# Substitutions in a helical minibinder against a Streptomyces beta/gamma crystallin domain

The binder covers a patch of strands and adjoining loops on a Streptomyces killer toxin-like beta/gamma crystallin domain-containing protein. This surface combines aromatic side chains, a hydrophobic loop and accessible backbone groups.

Target sequence: MRRIASAGSALAITATALVGLGAAAPTASAADACYGGAGSYDVQGYYAPEGRDWYFKTSTNCRDINVKVDTSQSIQVCFYKRTDYTLINCNGYKWVEAGQWKVLAFNVQDNQIYKLNFPIGYRHTGVVAD

Starting binder, 66 residues: VAKNSEADEAELDRSNEKNEAAINRLAKQFFESTDPETRARIERELIRVQASHAEWVRDWKRRVAA

Predicted complex (target, then binder):
């Protein structure tokens, strides 16, 4: 039975994983929503995004903060307060294998600002799904 | 993925945990230090530790694929 997002554009609702249409495979659909929204970074130094005033912000697309890097390395996530941009904490470095998605932070709140932090200040390239 | 034995995956987990502990300790020292020479020395060690672990993981992959 075809069950399409019904009313008009229902854009957020047509994220059919919300309604569990028929034989919908929530895992596959959830993965598409999360990883499909991934953004790239290409920075030099200890943080992504680069610059004092720039932050990543978690979305409703992913439950976790996920990264896929071009070179195997250690990475951690540092969280900041949205009200005054002060550091809350960093969650500790994790080993990330190049070319594979890795969860860097589990069960993050939506609209949380953060940076990736690198222990070595060379060029870092990869993608983030949050 | 369930391609590797439980023992092989546990070995990898232990090695990753040791590497993560070393990186966390060295990075803390690096970011807390204000002395340029000390920072340079620690960063060289971070580079060496990270490269060594990448090589170890590469070798582990070969062993378990054999």
């Amino acid at each position: 039975m075809r069950r399409i997002a019904s009313a008009g554009s229902a854009l957020a609702i047509t994220a059919t994983a919300l309604v569990g249409l028929g034989a919908a495979a929530p895992t596959a659909s959830a993965a598409d929503a999360c990883y499909g929204g991934a953004g790239s970074y290409d920075v030099q130094g200890y943080y992504a995004p680069e610059g004092r005033d720039w932050y990543f912000k978690t979305s409703t697309n992913c439950r976790d903060i996920n990264v896929k890097v071009d070179t195997s390395q250690s990475i951690q996530v540092c969280f900041y307060k949205r009200t005054d941009y002060t550091l809350i904490n960093c969650n500790g470095y994790k080993w990330v294998e190049a070319g594979q998605w890795k969860v860097l932070a589990f069960n993050v709140q939506d609209n949380q600002i953060y940076k990736l932090n690198f222990p070595i200040g060379y060029r870092h390239t990869g993608v983030v799904a949050d | 993925v369930a391609k590797n034995s439980e023992a092989d995956e546990a070995e990898l987990d232990r090695s990753n945990e040791k590497n993560e502990a070393a990186i966390n300790r060295l990075a803390k020292q690096f970011f807390e230090s204000t002395d340029p020479e000390t920072r340079a020395r620690i960063e060289r060690e971070l580079i060496r530790v990270q490269a060594s672990h990448a090589e170890w993981v590469r070798d582990w992959k070969r062993r378990v694929a054999a």

Initially, binder helix 1 runs across target Trp95, Lys94 and Tyr93 toward Tyr46. Helix 2 covers target Pro119 and Ile120 and continues past Trp95 to Glu97. All structures and outcomes here are predictions from a structural model, plausible but untested by experiment. Each variant is compared with its parent, the most favorable design up to that point.

## 1. F30H/E43L

With F30H/E43L, the modelled interface improves, and the variant becomes the parent. His30 on helix 1 rests against target Tyr46, as phenylalanine does. On helix 2, Leu43 gives up the glutamate's hydrogen bonds to target Tyr46 and the Gly121 backbone and only grazes Ile120. These contacts do not explain the gain, and neither substitution can be credited alone.

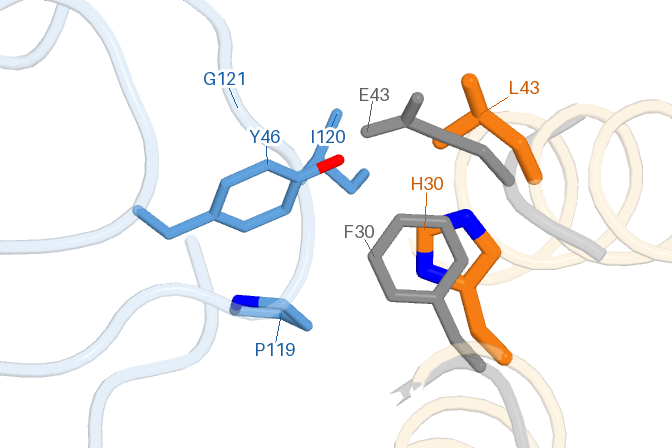
F30H/E43L near target Tyr46, Ile120 and Gly121, with old side chains gray, new ones orange and target residues blue. Each close-up shows one of several predicted models, with close polar atoms joined by dashes; the discussion ignores those that don't recur across predictions.

## 2. N24L/K61N

N24L/K61N is predicted to impair binding severely, and the variant cannot be placed reliably on the target. In the parent, Asn24 hydrogen-bonds to the backbone of target Tyr93, and Lys61 forms a salt bridge with target Glu97. Leucine has no polar side-chain group and asparagine no charge, so either loss could be responsible.

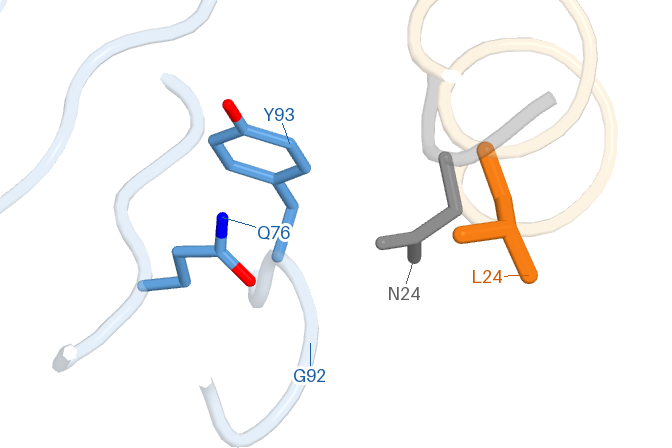
N24L superimposed on the parent's pose, near target Gly92 and Tyr93.

## 3. L46I

L46I is predicted to be neutral, so leucine stays. Binder Leu46 on helix 2 contacts target Ile120, while isoleucine reaches Pro119 as well. This hydrophobic loop appears to accept either aliphatic shape.

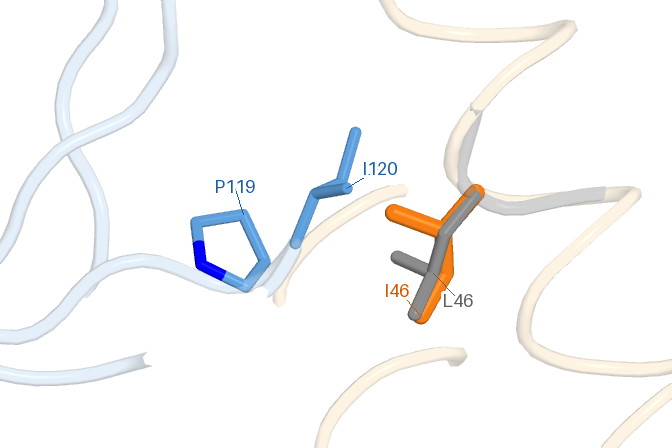
L46I beside target Pro119 and Ile120, with the parent superimposed on the new pose.

## 4. H53I

With H53I, the modelled interface deteriorates. Both side chains lie against target Trp95, but the flat imidazole may suit the indole better than a branched chain does. Elsewhere, binder Asn16 loses contact with Trp95, and binder Gln50 trades packing against target Gln73 for a hydrogen bond to Ser74.

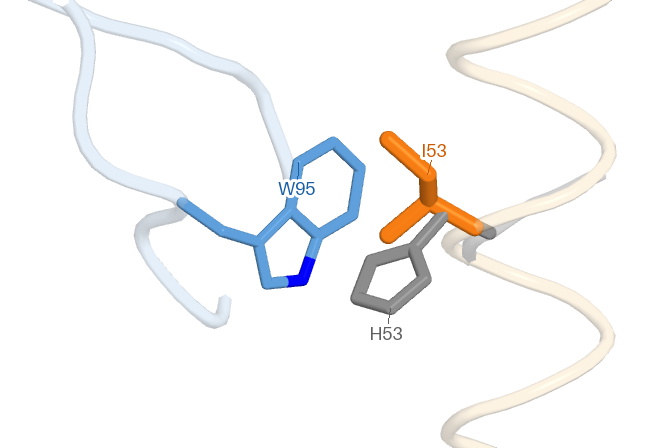
H53I against target Trp95.

## 5. E20S/V57A

E20S/V57A is predicted to be strongly deleterious and leaves the binding mode uncertain. The parent's Glu20 lies along target Lys94 and hydrogen-bonds to the Trp95 backbone, while its Val57 meets target Glu97. The shorter replacements may not reach these partners, although their effects cannot be separated.

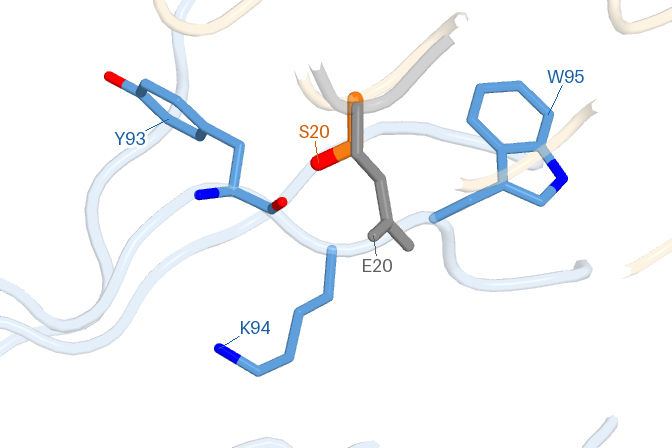
E20S overlaid on the parent's pose, beside target Tyr93, Lys94 and Trp95.

## 6. N16Q/F31Q

N16Q/F31Q leaves the modelled interface about as favorable as before and is not retained. On helix 1, Gln16 preserves the asparagine's contact with target Trp95. Binder Phe31 has no consistent partner in this parent, and Gln31 merely brushes target Tyr93, so little is exchanged.

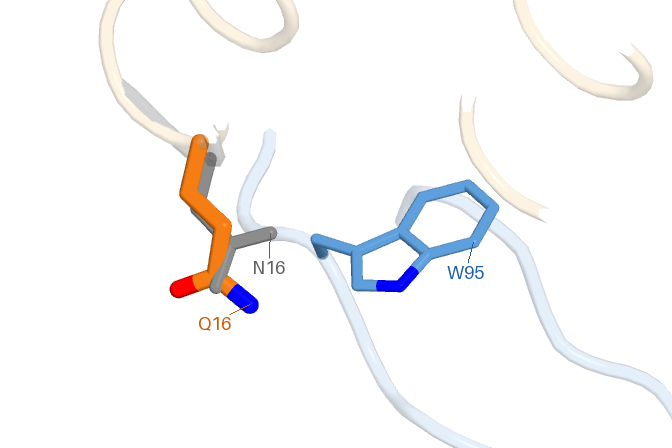
N16Q next to target Trp95.

## 7. I42L/A54V

I42L/A54V is predicted to improve binding, and both helix 2 substitutions are carried forward. Position 42 makes no persistent target contact with either residue. Val54, like alanine, sits against target Trp95 and may cover more of its ring, though this effect is not isolated. The gain comes despite binder Gln50 losing its hydrogen bond to the target Ser74 backbone and binder Val57 loosening from target Glu97.

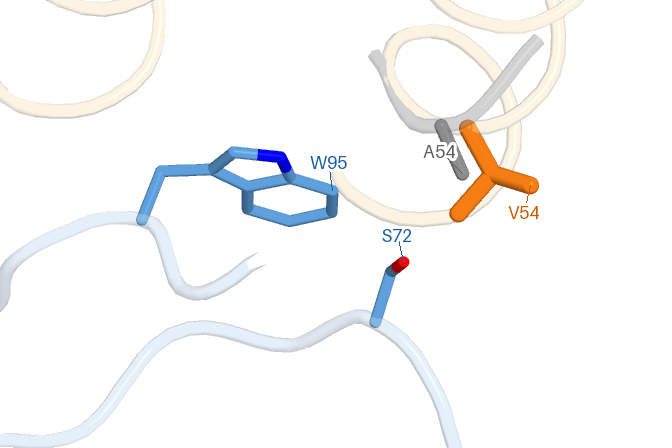
A54V near target Ser72 and Trp95.

## 8. N19K/H53N

With N19K/H53N, the modelled interface deteriorates sharply. Binder Asn19 only skims target Ser74 and Trp95, whereas Lys19 lies against Trp95. Binder Asn53 keeps the histidine's contact with that ring, and Val57 regains target Glu97. The contacts offer no clear reason for so large a decline.

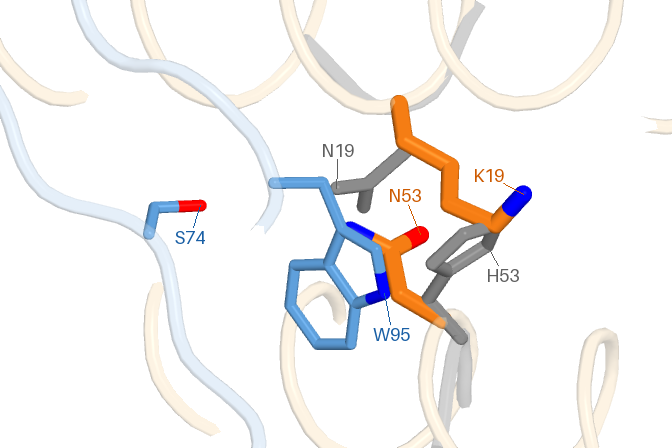
N19K/H53N with target Ser74 and Trp95.

## 9. N19F

N19F is predicted to impair binding greatly. The asparagine's faint contacts with target Ser74 and Trp95 give way to a phenylalanine with no stable partner. Binder Gln50 leaves Trp95 and bonds to the Ser74 backbone again, while binder Val57 settles against Trp95. The bulky ring may therefore disturb packing indirectly.

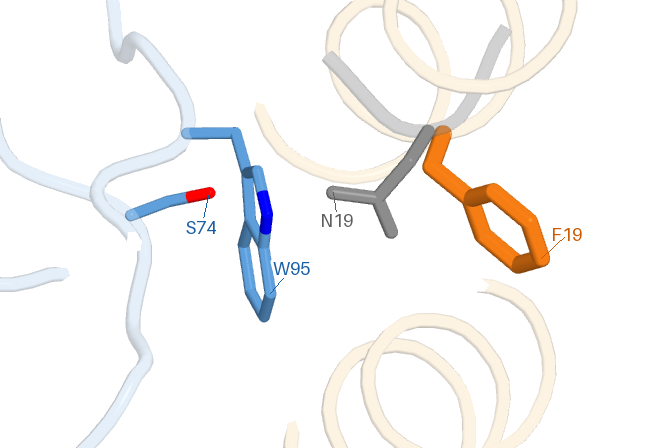
N19F near target Ser74 and Trp95.

## 10. A27L/Q50W

A27L/Q50W is predicted to be highly deleterious, and no dependable complex emerges. In the parent, Ala27 fits against target Tyr93, while Gln50 nestles among target Gln73, Trp95 and Ile120 and hydrogen-bonds to Tyr122. Either enlargement could crowd the interface, and tryptophan also removes the bonding amide.

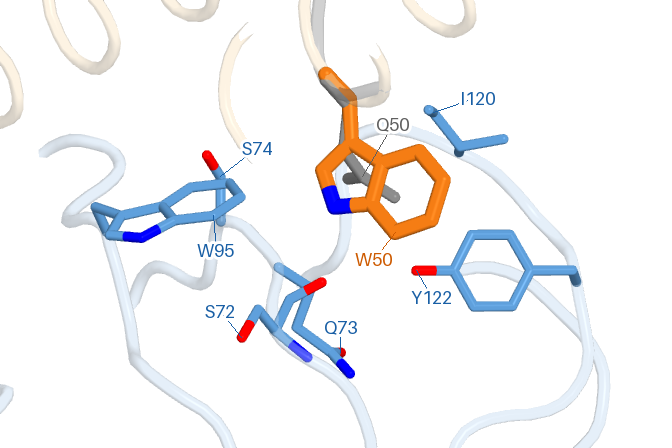
Q50W placed in the parent's pose, among target Gln73, Trp95, Ile120 and Tyr122.

## 11. N24L/H53F

With N24L/H53F, the modelled interface deteriorates severely, leaving the binder's placement unresolved. The parent's Asn24 contacts target Gly92 and Tyr93 and bonds to the Tyr93 backbone, while its His53 meets target Trp95. Both variants containing N24L fare badly, which implicates that hydrogen bond, but each carries a second substitution.

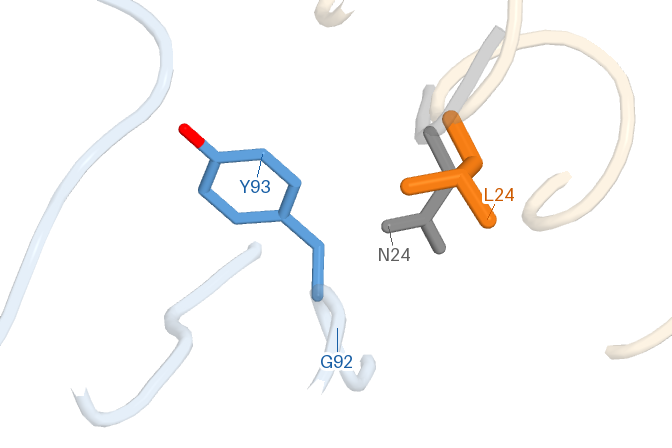
N24L overlaid on the parent's pose, beside target Gly92 and Tyr93.

## 12. N19D

N19D is predicted to be strongly deleterious and yields no reliable bound arrangement. Aspartate resembles asparagine in size, so a negative charge near target Ser74 and Trp95 may be unfavorable. Yet variants with lysine or phenylalanine here also fare poorly, a broad sensitivity that the light contacts of binder Asn19 do not explain.

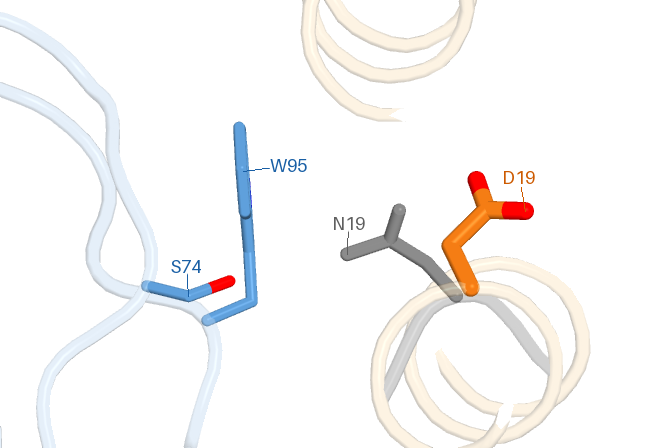
N19D superimposed on the parent's pose, near target Ser74 and Trp95.

## 13. E20V

E20V is predicted to impair binding. Valine keeps the glutamate's packing against target Lys94 and Trp95 and adds Tyr93, but cannot hydrogen-bond to the Trp95 backbone. Binder Asn24 also loses contact with target Gly92. Extra nonpolar contact apparently does not compensate for the polar anchor.

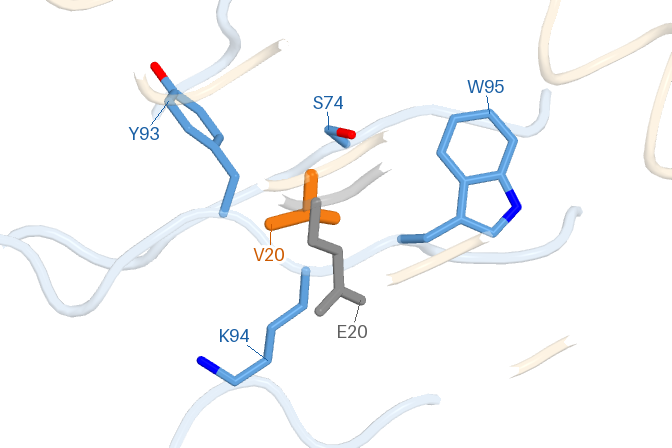
E20V alongside target Tyr93, Lys94 and Trp95.

## 14. V57M

V57M is predicted to be neutral and is not kept. Valine only grazes target Trp95 and Glu97, whereas the longer methionine rests on Glu97. Binder Asn16 meanwhile loses its Trp95 contact, which may offset any benefit.

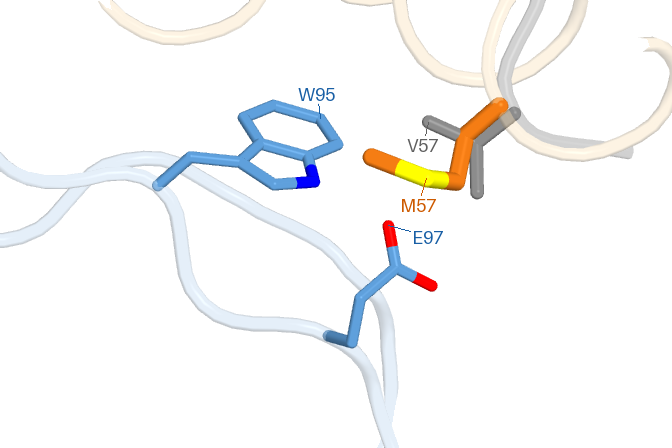
V57M near target Trp95 and Glu97.

## 15. E20D

E20D is predicted to be beneficial and becomes part of the parent. Aspartate retains the contact with target Lys94 and the hydrogen bond to the Trp95 backbone, while giving up the glutamate's packing against Trp95. The shorter side chain may hold that bond at a lower cost in flexibility. A preference for a carboxylate also fits the serine and valine variants.

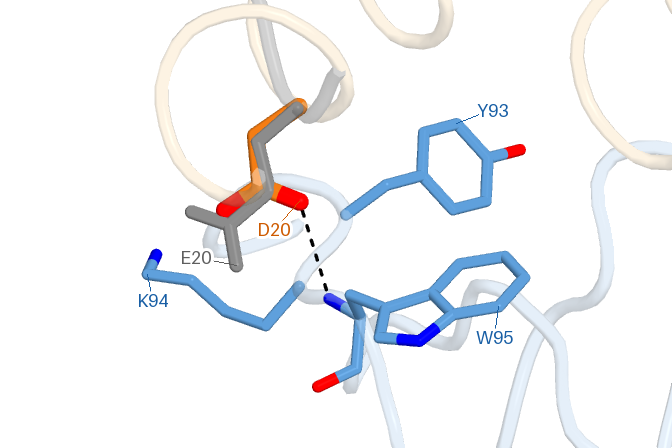
E20D beside target Tyr93, Lys94 and Trp95.

## 16. I23V

With I23V, the modelled interface neither improves nor deteriorates appreciably, and isoleucine remains. Both residues bridge target Tyr93 and Pro119 from helix 1, suggesting that the smaller hydrophobe suffices, although binder Gln50 loses contact with target Gln73.

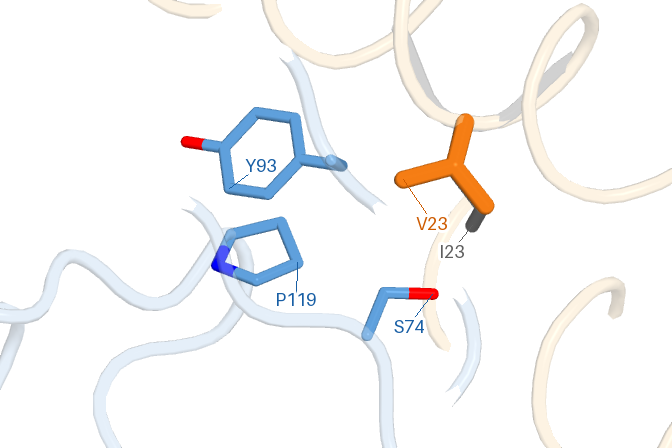
I23V with target Ser74, Tyr93 and Pro119.

## 17. H30F/L46F

H30F/L46F is predicted to be deleterious. Unlike histidine, binder Phe30 does not hold contact with target Tyr46. Binder Phe46 adds target Pro119 to the leucine's Ile120 contact, but binder Ile23 loses Pro119 and Phe31 loses target Tyr46. The larger ring at binder position 46 may displace its neighbors, though the reversion at position 30 could also contribute.

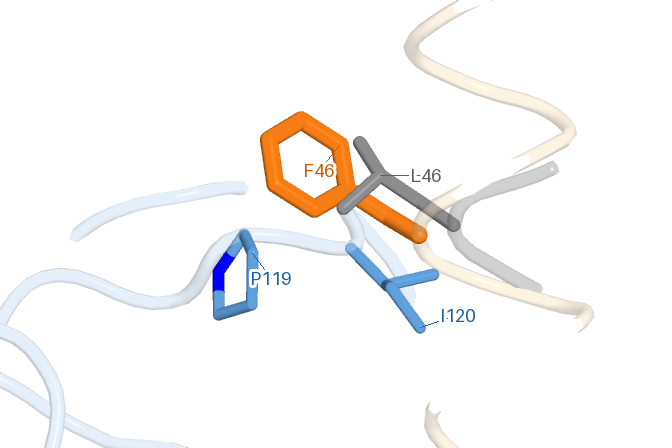
L46F against target Pro119 and Ile120.

## 18. F31L

F31L is predicted to be neutral, and the parent is kept. Binder Phe31 touches target Tyr46 in this parent, whereas leucine finds no lasting partner. As the earlier glutamine variant also suggests, this aromatic ring seems dispensable.

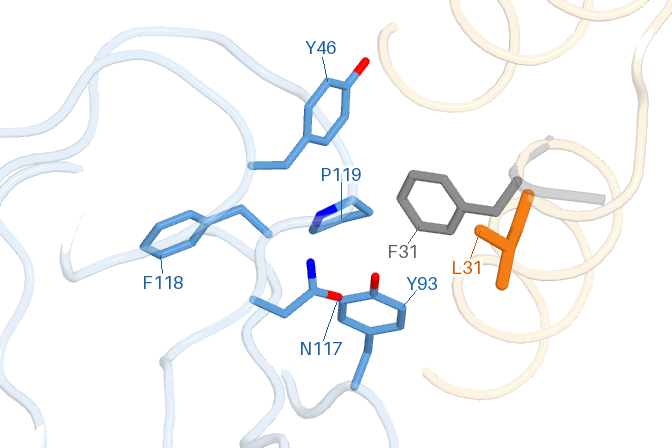
F31L near target Tyr46, Tyr93 and Pro119.

## 19. V54I

V54I has little effect on predicted binding, so valine stays. Both branched side chains lie against target Trp95, and the additional carbon apparently contributes little.

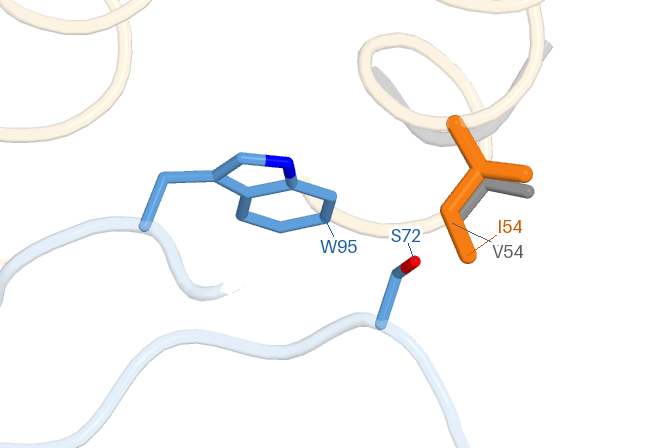
V54I beside target Ser72 and Trp95.

## Final design and target preferences

The best design overall is variant 15, which carries E20D/F30H/I42L/E43L/A54V. Its interface is modelled with confidence, and its predicted binding is far better than that of the starting binder.

Final binder: VAKNSEADEAELDRSNEKNDAAINRLAKQHFESTDPETRARLLRELIRVQASHVEWVRDWKRRVAA

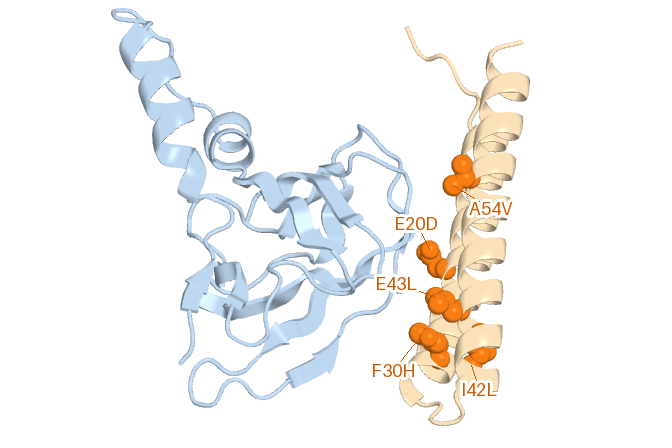
The final complex, with the target pale blue, the binder pale orange and side chains that differ from the start as orange spheres.

The predictions favor a binder that pairs polar anchors with closely fitted packing. On helix 1, they favor a carboxylate at position 20, preferably aspartate, bonded to the target Trp95 backbone, and Asn24 bonded to the target Tyr93 backbone. On helix 2, they support keeping Gln50 bonded to target Tyr122 and Lys61 paired with target Glu97. The evidence for positions 24, 50 and 61 comes only from double substitutions.

Around target Trp95, the favored binder residues are an amide at 16, histidine at 53 and valine or isoleucine at 54. Asn19 is best retained despite its slight contact. Target Tyr93, Pro119 and Ile120 are covered by modest aliphatic side chains: isoleucine or valine at binder position 23, alanine at 27, leucine or isoleucine at 46, and the unvaried Ile47. Binder His30, against target Tyr46, is favored jointly with Leu43, as Val54 is with Leu42. Positions 31 and 57 tolerate some change.

The predictions argue against trading backbone hydrogen bonds for hydrophobic contact or putting isoleucine at 53 and, less conclusively, against adding bulk at 27, 46 or 50. Additional contact alone does not reliably improve the modelled interface.